A nanobody against a Sulfobacillus antibiotic biosynthesis monooxygenase

The starting design was a nanobody (VHH) set against a helical surface of its target, an antibiotic biosynthesis monooxygenase from Sulfobacillus. All structures and outcomes described here come from computed predictions, and no affinity was measured. Residues are numbered sequentially along each chain, not by an antibody convention.

Target sequence: MVVLTAHYVTRPEDTDAILTDLATMTELVRMHEPGCAEYRVLRRVDQPHELLLYEAYQDQAALEAHSATAYFQEIVLGRIVPRLISRERTLWTVAGDPV

Starting nanobody: QVQLQESGGGLVQAGGSLRLSCAVSGIISTDYHVYWYRQAPGKQRELVAIILSTGGAFYADSAKGRFTISRDNTKNTVYLQMDNLKPEDTAVYYCNARRKAEKYWGQGTQVTVSS

Modelled complex:
């Protein structure tokens, strides 16, 4: 299990449009990516323009397949990322899982 | 006020074609995506196709290669061209438009494919 977190800082005027694009991503991931176990979009309670994506993939190959999809390239890289103030990504493994 | 009206459904023989229309009152802008869903009796509603505000189109596996989603900005209308129709495509088809946090649904149009 490979877990990715992505912390997005958005301009407040862009947050709702980015959330709409992320809802579209969520639908496409569910439709096309059986190797993605979790794809969750979280909104920070006290800073509602900050988002956290929690993504769990069966393995590294599933994560790479996600990044290679046409819709990731168009929606995330083409529409979302250019609007972000910042984007920080961190990779995790499940604590206690074999390396 | 955004309103959606589907049309173009009907009865067609297997192997035939239909073109569904989703007329959107208001402007389809860069922040508007349109989804086609379908629901057969006793089944869960399923996503068929998506067209982004930029024109990018994506399809469910059941529709890929047979259905084409497109948009005409001069008419504020999104189309679903359905070719090589099969009896399992029989359903009520709905369009859904999403703009920021807002979601709008049409009333649905019936597609019936006879064998």
């Amino acid at each position: 299990m490979v877990v990715l977190t992505a912390h997005y800082v958005t301009r407040p005027e862009d947050t709702d449009a980015i959330l709409t694009d992320l809802a579209t991503m969520t639908e496409l991931v569910r439709m096309h990516e059986p190797g993605c176990a979790e794809y969750r979009v979280l909104r920070r309670v006290d800073q509602p323009h900050e988002l956290l994506l929690y993504e769990a993939y069966q393995d590294q190959a599933a994560l790479e397949a996600h990044s290679a999809t046409a819709y990731f390239q168009e929606i995330v890289l083409g529409r979302i990322v250019p609007r972000l103030i910042s984007r920080e990504r961190t990779l995790w493994t499940v604590a206690g899982d074999p390396v | 006020q955004v309103q959606l009206q589907e049309s173009g459904g009907g009865l067609v023989q297997a192997g035939g074609s239909l073109r569904l229309s989703c007329a959107v009152s208001g402007i389809i802008s860069t922040d508007y995506h349109v989804y086609w869903y379908r629901q057969a009796p006793g089944k869960q509603r399923e996503l068929v196709a998506i067209i982004l505000s930029t024109g990018g189109a994506f399809y469910a596996d059941s529709a890929k290669g047979r259905f084409t989603i497109s948009r005409d900005n001069t008419k504020n209308t999104v189309y679903l061209q359905m070719d090589n129709l099969k009896p399992e495509d029989t359903a009520v088809y709905y369009c859904n438009a999403r703009r920021k946090a807002e979601k709008y649904w049409g009333q649905g149009t019936q597609v019936t494919v006879s064998s």

In CDR1, His33 hydrogen-bonded to target Asp21, while Tyr35 lay against target Thr24 and hydrogen-bonded to it. CDR2 supplied much of the nonpolar contact, with Ile50 against target Thr24 and Leu28, Leu52 against Glu74 and Ile75, and Phe58 against Leu28, Ala70 and Tyr71. Its Ser53, Thr54 and Tyr59 backbone formed hydrogen bonds with target Arg79, Glu74 and His32, respectively.

Framework residues Leu47 and Ala60 covered target Met31, with Leu47 also reaching Glu27. In CDR3, Arg98, Lys100 and Ala101 rested on target Thr20, Ala17 and Asp16, respectively, and the Lys100 backbone hydrogen-bonded to Thr20. Each step applied one or more swaps to the baseline, the best design up to that point, and was compared with it.

Step 1. Arg99→Tyr in CDR3 was predicted to be strongly advantageous and became the baseline. The arginine had made no stable contact with the target, and the tyrosine only grazed target Thr20. Elsewhere, binder Asp31 gained a salt bridge with target Arg79, and the backbone of binder Ala101 gained a hydrogen bond to Thr20. The benefit may therefore have been indirect, arising from how the loops settled around the new ring.

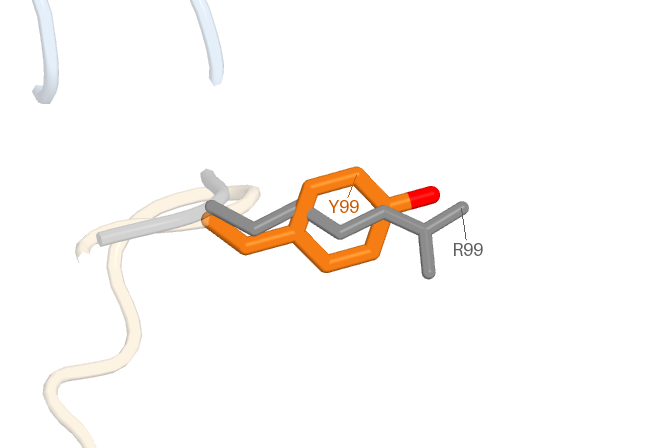
Arg99→Tyr, with the old side chain in gray and the new one in orange; target residues, blue in the close-ups, are too distant to be drawn here. Dashes in these pictures mark polar contacts in a single prediction; the text follows the consensus of the predictions, so the two can differ.

Step 2. Leu52→Asn/Phe58→Leu in CDR2 was predicted to be severely damaging. Leu52 had packed against target Glu74 and Ile75, and Phe58 against target Leu28 and Tyr71, whereas the variant could not be placed on the target with confidence. Making one side chain polar and shrinking the other plausibly weakened the nonpolar center of the interface, although their effects could not be separated.

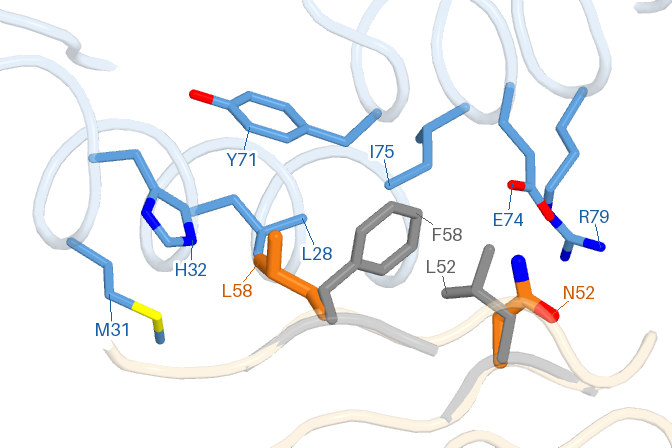
Leu52→Asn/Phe58→Leu overlaid on the baseline pose, with target Leu28, Tyr71, Glu74 and Ile75 among the residues drawn.

Step 3. The CDR2 pair Leu52→Pro/Gly56→Asp was predicted to be highly damaging. No reliable binding position emerged to replace the packing of Leu52 on target Glu74 and Ile75 or the glancing contact of Gly56 with Glu74. Proline restricts the backbone, and aspartate would bring a negative charge near Glu74, so either swap could have been responsible.

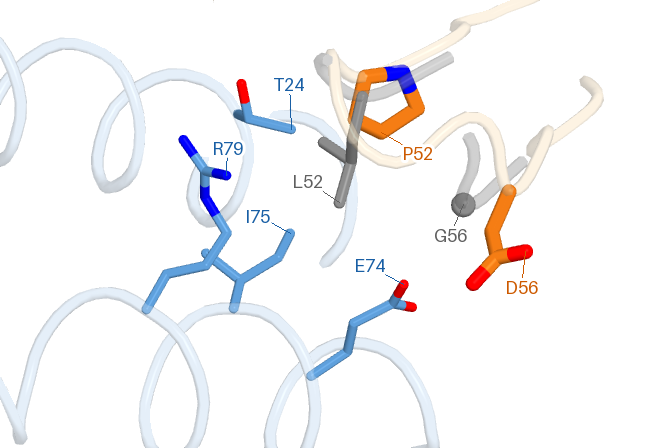
Leu52→Pro/Gly56→Asp with target Thr24, Glu74, Ile75 and Arg79.

Step 4. For Lys100→Ala in CDR3, the prediction was strongly damaging. In this baseline the lysine only brushed target Asp16 and Thr20, while the alanine packed against Asp16 and made a backbone hydrogen bond to Thr20. However, neighboring binder Ala101 lost its own packing on Asp16. This exchange of contacts did not readily explain so large a penalty.

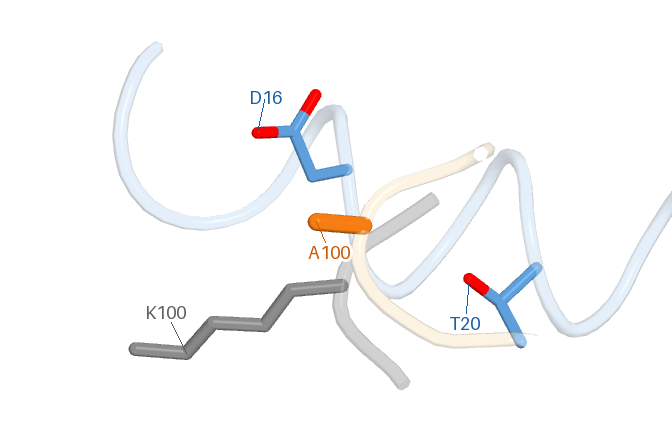
Lys100→Ala with target Asp16 and Thr20.

Step 5. Ile50→Leu in CDR2 was predicted to be damaging. Both isomers packed against target Thr24 and Leu28, and the variant even added a salt bridge between binder Arg98 and target Glu27. The contacts thus offered no clear cause, though the branching of isoleucine close to the backbone may have fitted this site better.

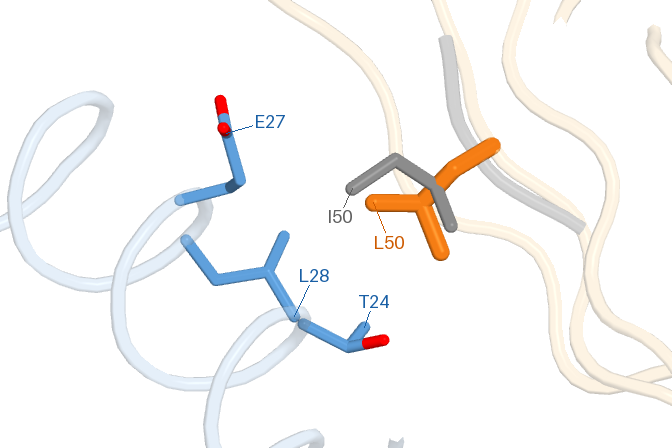
Ile50→Leu with target Thr24, Glu27 and Leu28.

Step 6. Arg98→Leu in CDR3 was predicted to be damaging. The arginine had lightly touched target Thr20 and Ala23, and the leucine packed more fully against Thr20. Binder Lys103 gained a salt bridge with target Glu27, but binder Ala101 again lost its packing on Asp16. Closer contact at position 98 may have come at the expense of the fit further along the loop.

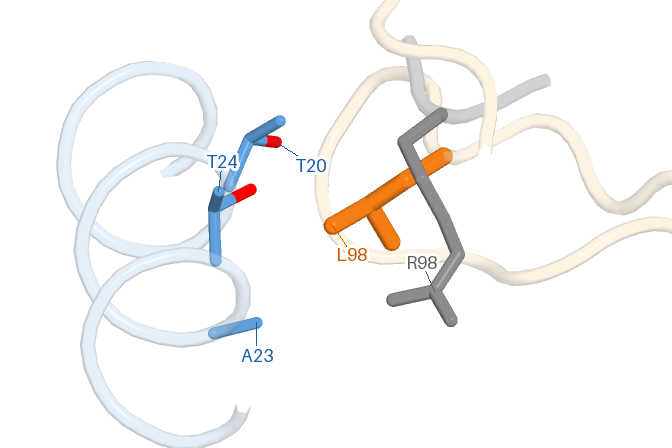
Arg98→Leu with target Thr20, Ala23 and Thr24.

Step 7. His33→Ser/Gly56→Glu, spanning CDR1 and CDR2, was predicted to be severely damaging. His33 had hydrogen-bonded to target Asp21 and Gly56 had skimmed target Glu74, but the variant's placement was too uncertain to assign contacts. Serine may have been too short to reach Asp21, and glutamate may have been repelled by Glu74. Neither swap was tested alone.

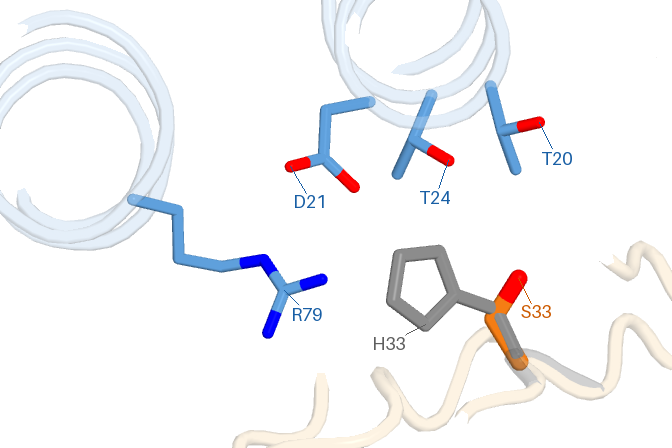
His33→Ser overlaid on the baseline pose, with target Thr20, Asp21, Thr24 and Arg79.

Step 8. Ala101→Lys in CDR3 was predicted to be highly damaging. The lysine still packed against target Asp16, but it formed no salt bridge there, and the backbone hydrogen bond to target Thr20 disappeared. A small side chain probably allowed this part of the loop to lie close to the helix.

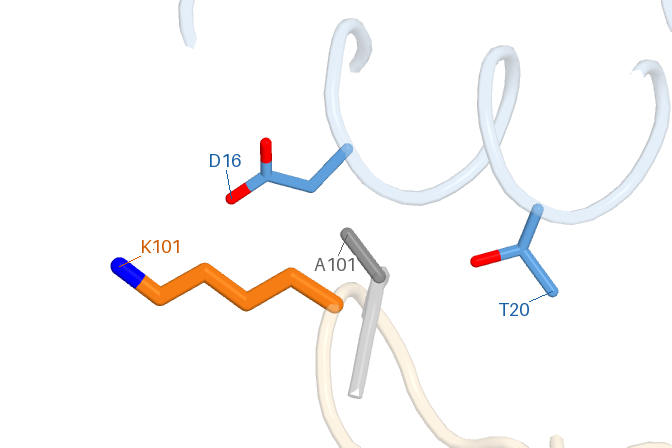
Ala101→Lys with target Asp16 and Thr20.

Step 9. Thr54→Asn/Gly56→Val in CDR2 was predicted to be advantageous, and both swaps were carried forward. In the baseline, Thr54 had only grazed target Glu74 and Arg79, and Gly56 had grazed Glu74. Asn54 now hydrogen-bonded to Glu74 and Val56 packed against it, while binder Phe58 gained packing on Glu74 and Leu52 lost it. An amide donor and a nonpolar neighbor suit the charged tip and aliphatic stem of a glutamate, but the gain could be credited only to the pair.

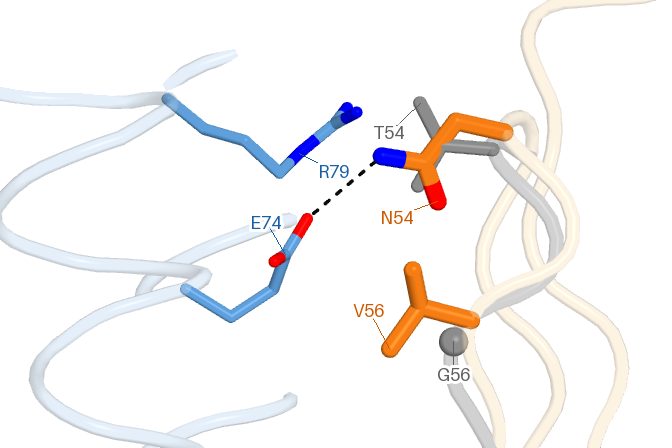
Thr54→Asn/Gly56→Val with target Glu74 and Arg79.

Step 10. Lys100→Ala, applied to the new baseline, was predicted to be damaging. The lysine's light contacts with target Asp16 and Thr20 gave way to a light contact with Asp16 alone. The penalty was smaller than in step 4, but both results suggested that a methyl group was insufficient here, perhaps because this acidic edge of the site favors a polar neighbor.

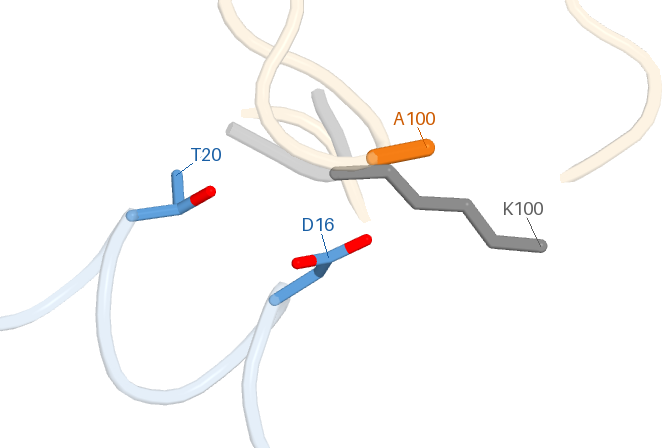
Lys100→Ala with target Asp16 and Thr20.

Step 11. Ile50→Leu was also revisited and was predicted to be damaging. Packing against target Thr24 and Leu28 persisted, and target Glu27 gained a hydrogen bond from binder Tyr37 and a salt bridge from binder Arg98. Binder Tyr35, however, lost its hydrogen bond to the Thr24 backbone. That loss had not occurred in step 5, so a poorer fit of the leucine itself remained the simpler inference for both results.

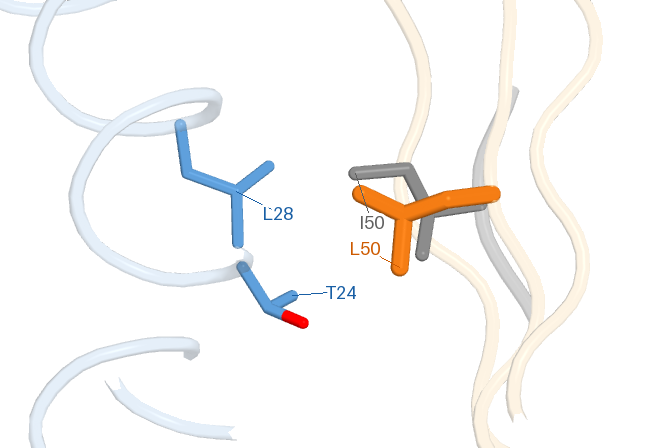
Ile50→Leu with target Thr24 and Leu28.

Step 12. Lys100→Asn in CDR3 was predicted to be advantageous and entered the baseline. Where the lysine had made only glancing contacts, the asparagine packed against target Asp16 and hydrogen-bonded to Thr20 through its backbone. Alanine had done the same in step 4, but this time binder Ala101 kept its packing and added a backbone-to-backbone hydrogen bond with Asp16. The compact polar side chain may have supported a loop shape that let both residues engage together.

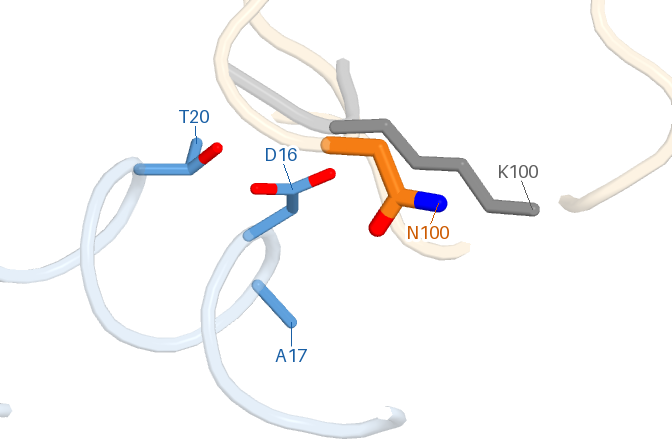
Lys100→Asn with target Asp16, Ala17 and Thr20.

Step 13. His33→Glu in CDR1 was predicted to be strongly damaging. The hydrogen bond to target Asp21 was replaced by a close approach of two negative charges. Glu33 did hydrogen-bond to target Thr24 and form a salt bridge with Arg79, and binder Tyr35 and Arg98 gained contacts with target Glu27. However, binder Asp31 lost its bridge to Arg79, and binder Asn100 lost its backbone bond to Thr20. Repulsion from Asp21 and these losses probably outweighed the additions.

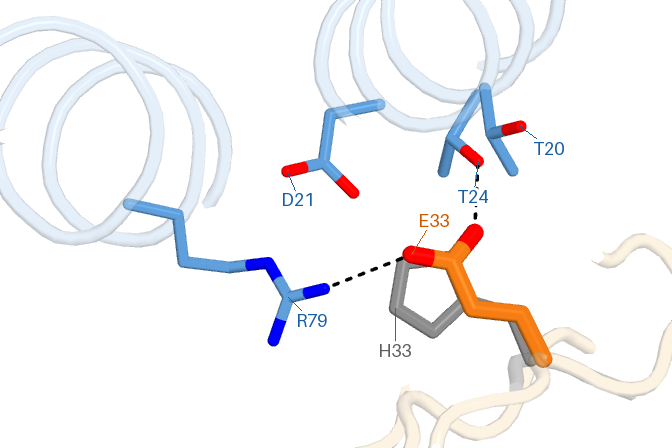
His33→Glu with target Thr20, Asp21, Thr24 and Arg79.

Step 14. The combination His33→Gln/Tyr59→Leu, in CDR1 and CDR2, was predicted to be damaging. Glutamine preserved the hydrogen bond to target Asp21 and added one to Thr24. Leu59 only skimmed target Met31 and His32, without the backbone hydrogen bond that Tyr59 had made to His32. That loss was a plausible cause, but a cost from replacing the histidine could not be excluded.

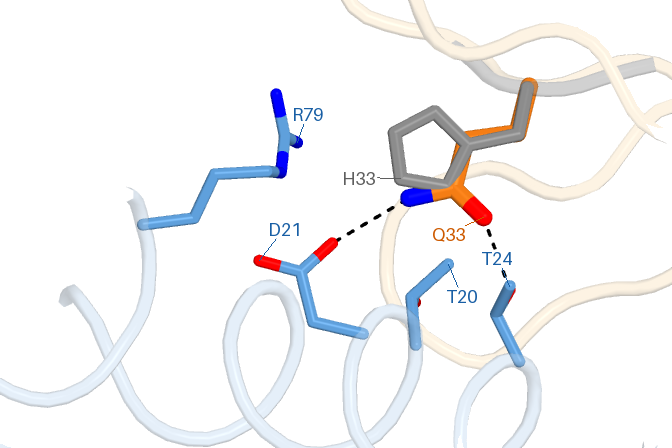
His33→Gln with target Thr20, Asp21, Thr24 and Arg79.

Step 15. Tyr35→Ile in CDR1 was predicted to be severely damaging. The tyrosine had packed against target Thr24 and hydrogen-bonded to both its side chain and its backbone, whereas isoleucine, shorter and lacking a hydroxyl, merely brushed target Glu27. Binder Leu47 also lost its packing on Glu27, and Ala101 lost its backbone bond to Asp16. New polar contacts from binder Tyr37 and Arg98 to Glu27 apparently could not replace the anchor at Thr24.

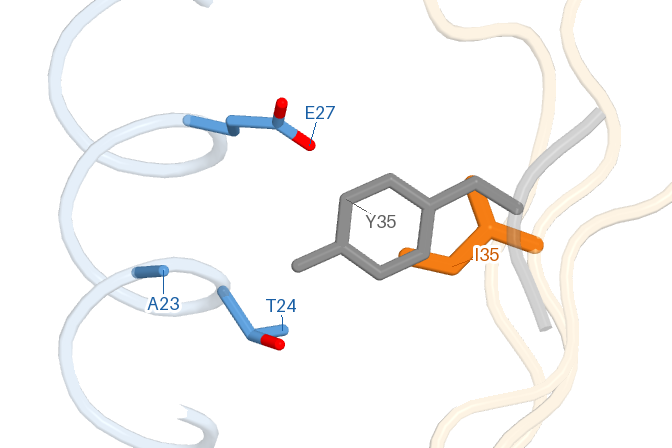
Tyr35→Ile with target Ala23, Thr24 and Glu27.

Step 16. Phe58→Met in CDR2 was predicted to be highly damaging. The phenylalanine had spanned target Leu28, Tyr71 and Glu74, and the methionine variant had no dependable docking arrangement. Together with step 2, this suggested that the site needed a broad, rigid ring and that nonpolar character alone was not enough.

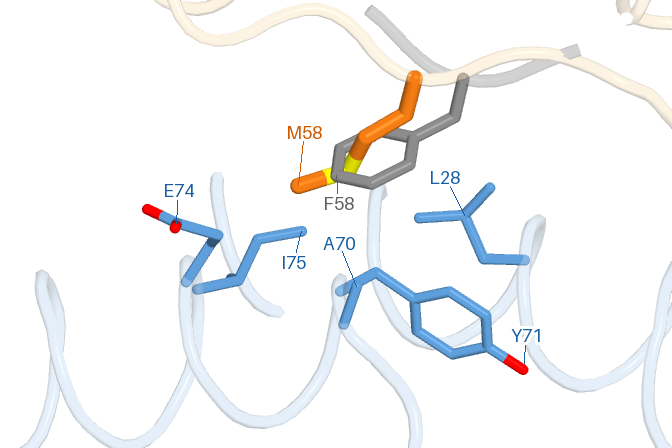
Phe58→Met with target Leu28, Ala70, Tyr71, Glu74 and Ile75.

The best design overall was the baseline from step 12, carrying Thr54→Asn/Gly56→Val/Arg99→Tyr/Lys100→Asn. It was predicted to be far better than the starting design, and its interface was modelled with confidence.

Final nanobody: QVQLQESGGGLVQAGGSLRLSCAVSGIISTDYHVYWYRQAPGKQRELVAIILSNGVAFYADSAKGRFTISRDNTKNTVYLQMDNLKPEDTAVYYCNARYNAEKYWGQGTQVTVSS

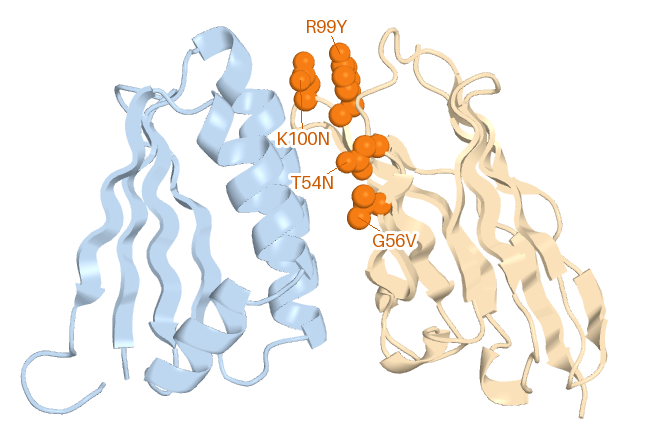
The final complex, with the target in pale blue, the nanobody in pale orange and the side chains that differ from the start as orange spheres.

At the center of the site, the predictions favored an aromatic ring at binder position 58 against target Leu28 and Tyr71, isoleucine at 50 against Thr24 and Leu28, and tyrosine at 35 to pack against and hydrogen-bond with Thr24. Leu52 on target Ile75 and Tyr59 beside His32 appeared worth keeping, although they were changed only in pairs. Around target Glu74, the favored combination was an amide at 54 with a small nonpolar side chain at 56. Histidine at 33 suited target Asp21, while Asp31 and Ser53 engaged target Arg79. In CDR3, the predictions favored arginine at 98, tyrosine at 99, asparagine at 100 and alanine at 101, with the loop backbone lying close to target Asp16 and Thr20.

The predictions disfavored a negative charge at binder position 33 beside target Asp21, and possibly at 56 beside Glu74. They also disfavored aliphatic replacements for the rings at 35 and 58, leucine at 50 or 98, alanine at 100 and a long side chain at 101. New salt bridges to target Glu27 appeared only in variants predicted to be damaged, so the results favored preserving the fit along the helices over adding charge pairs there.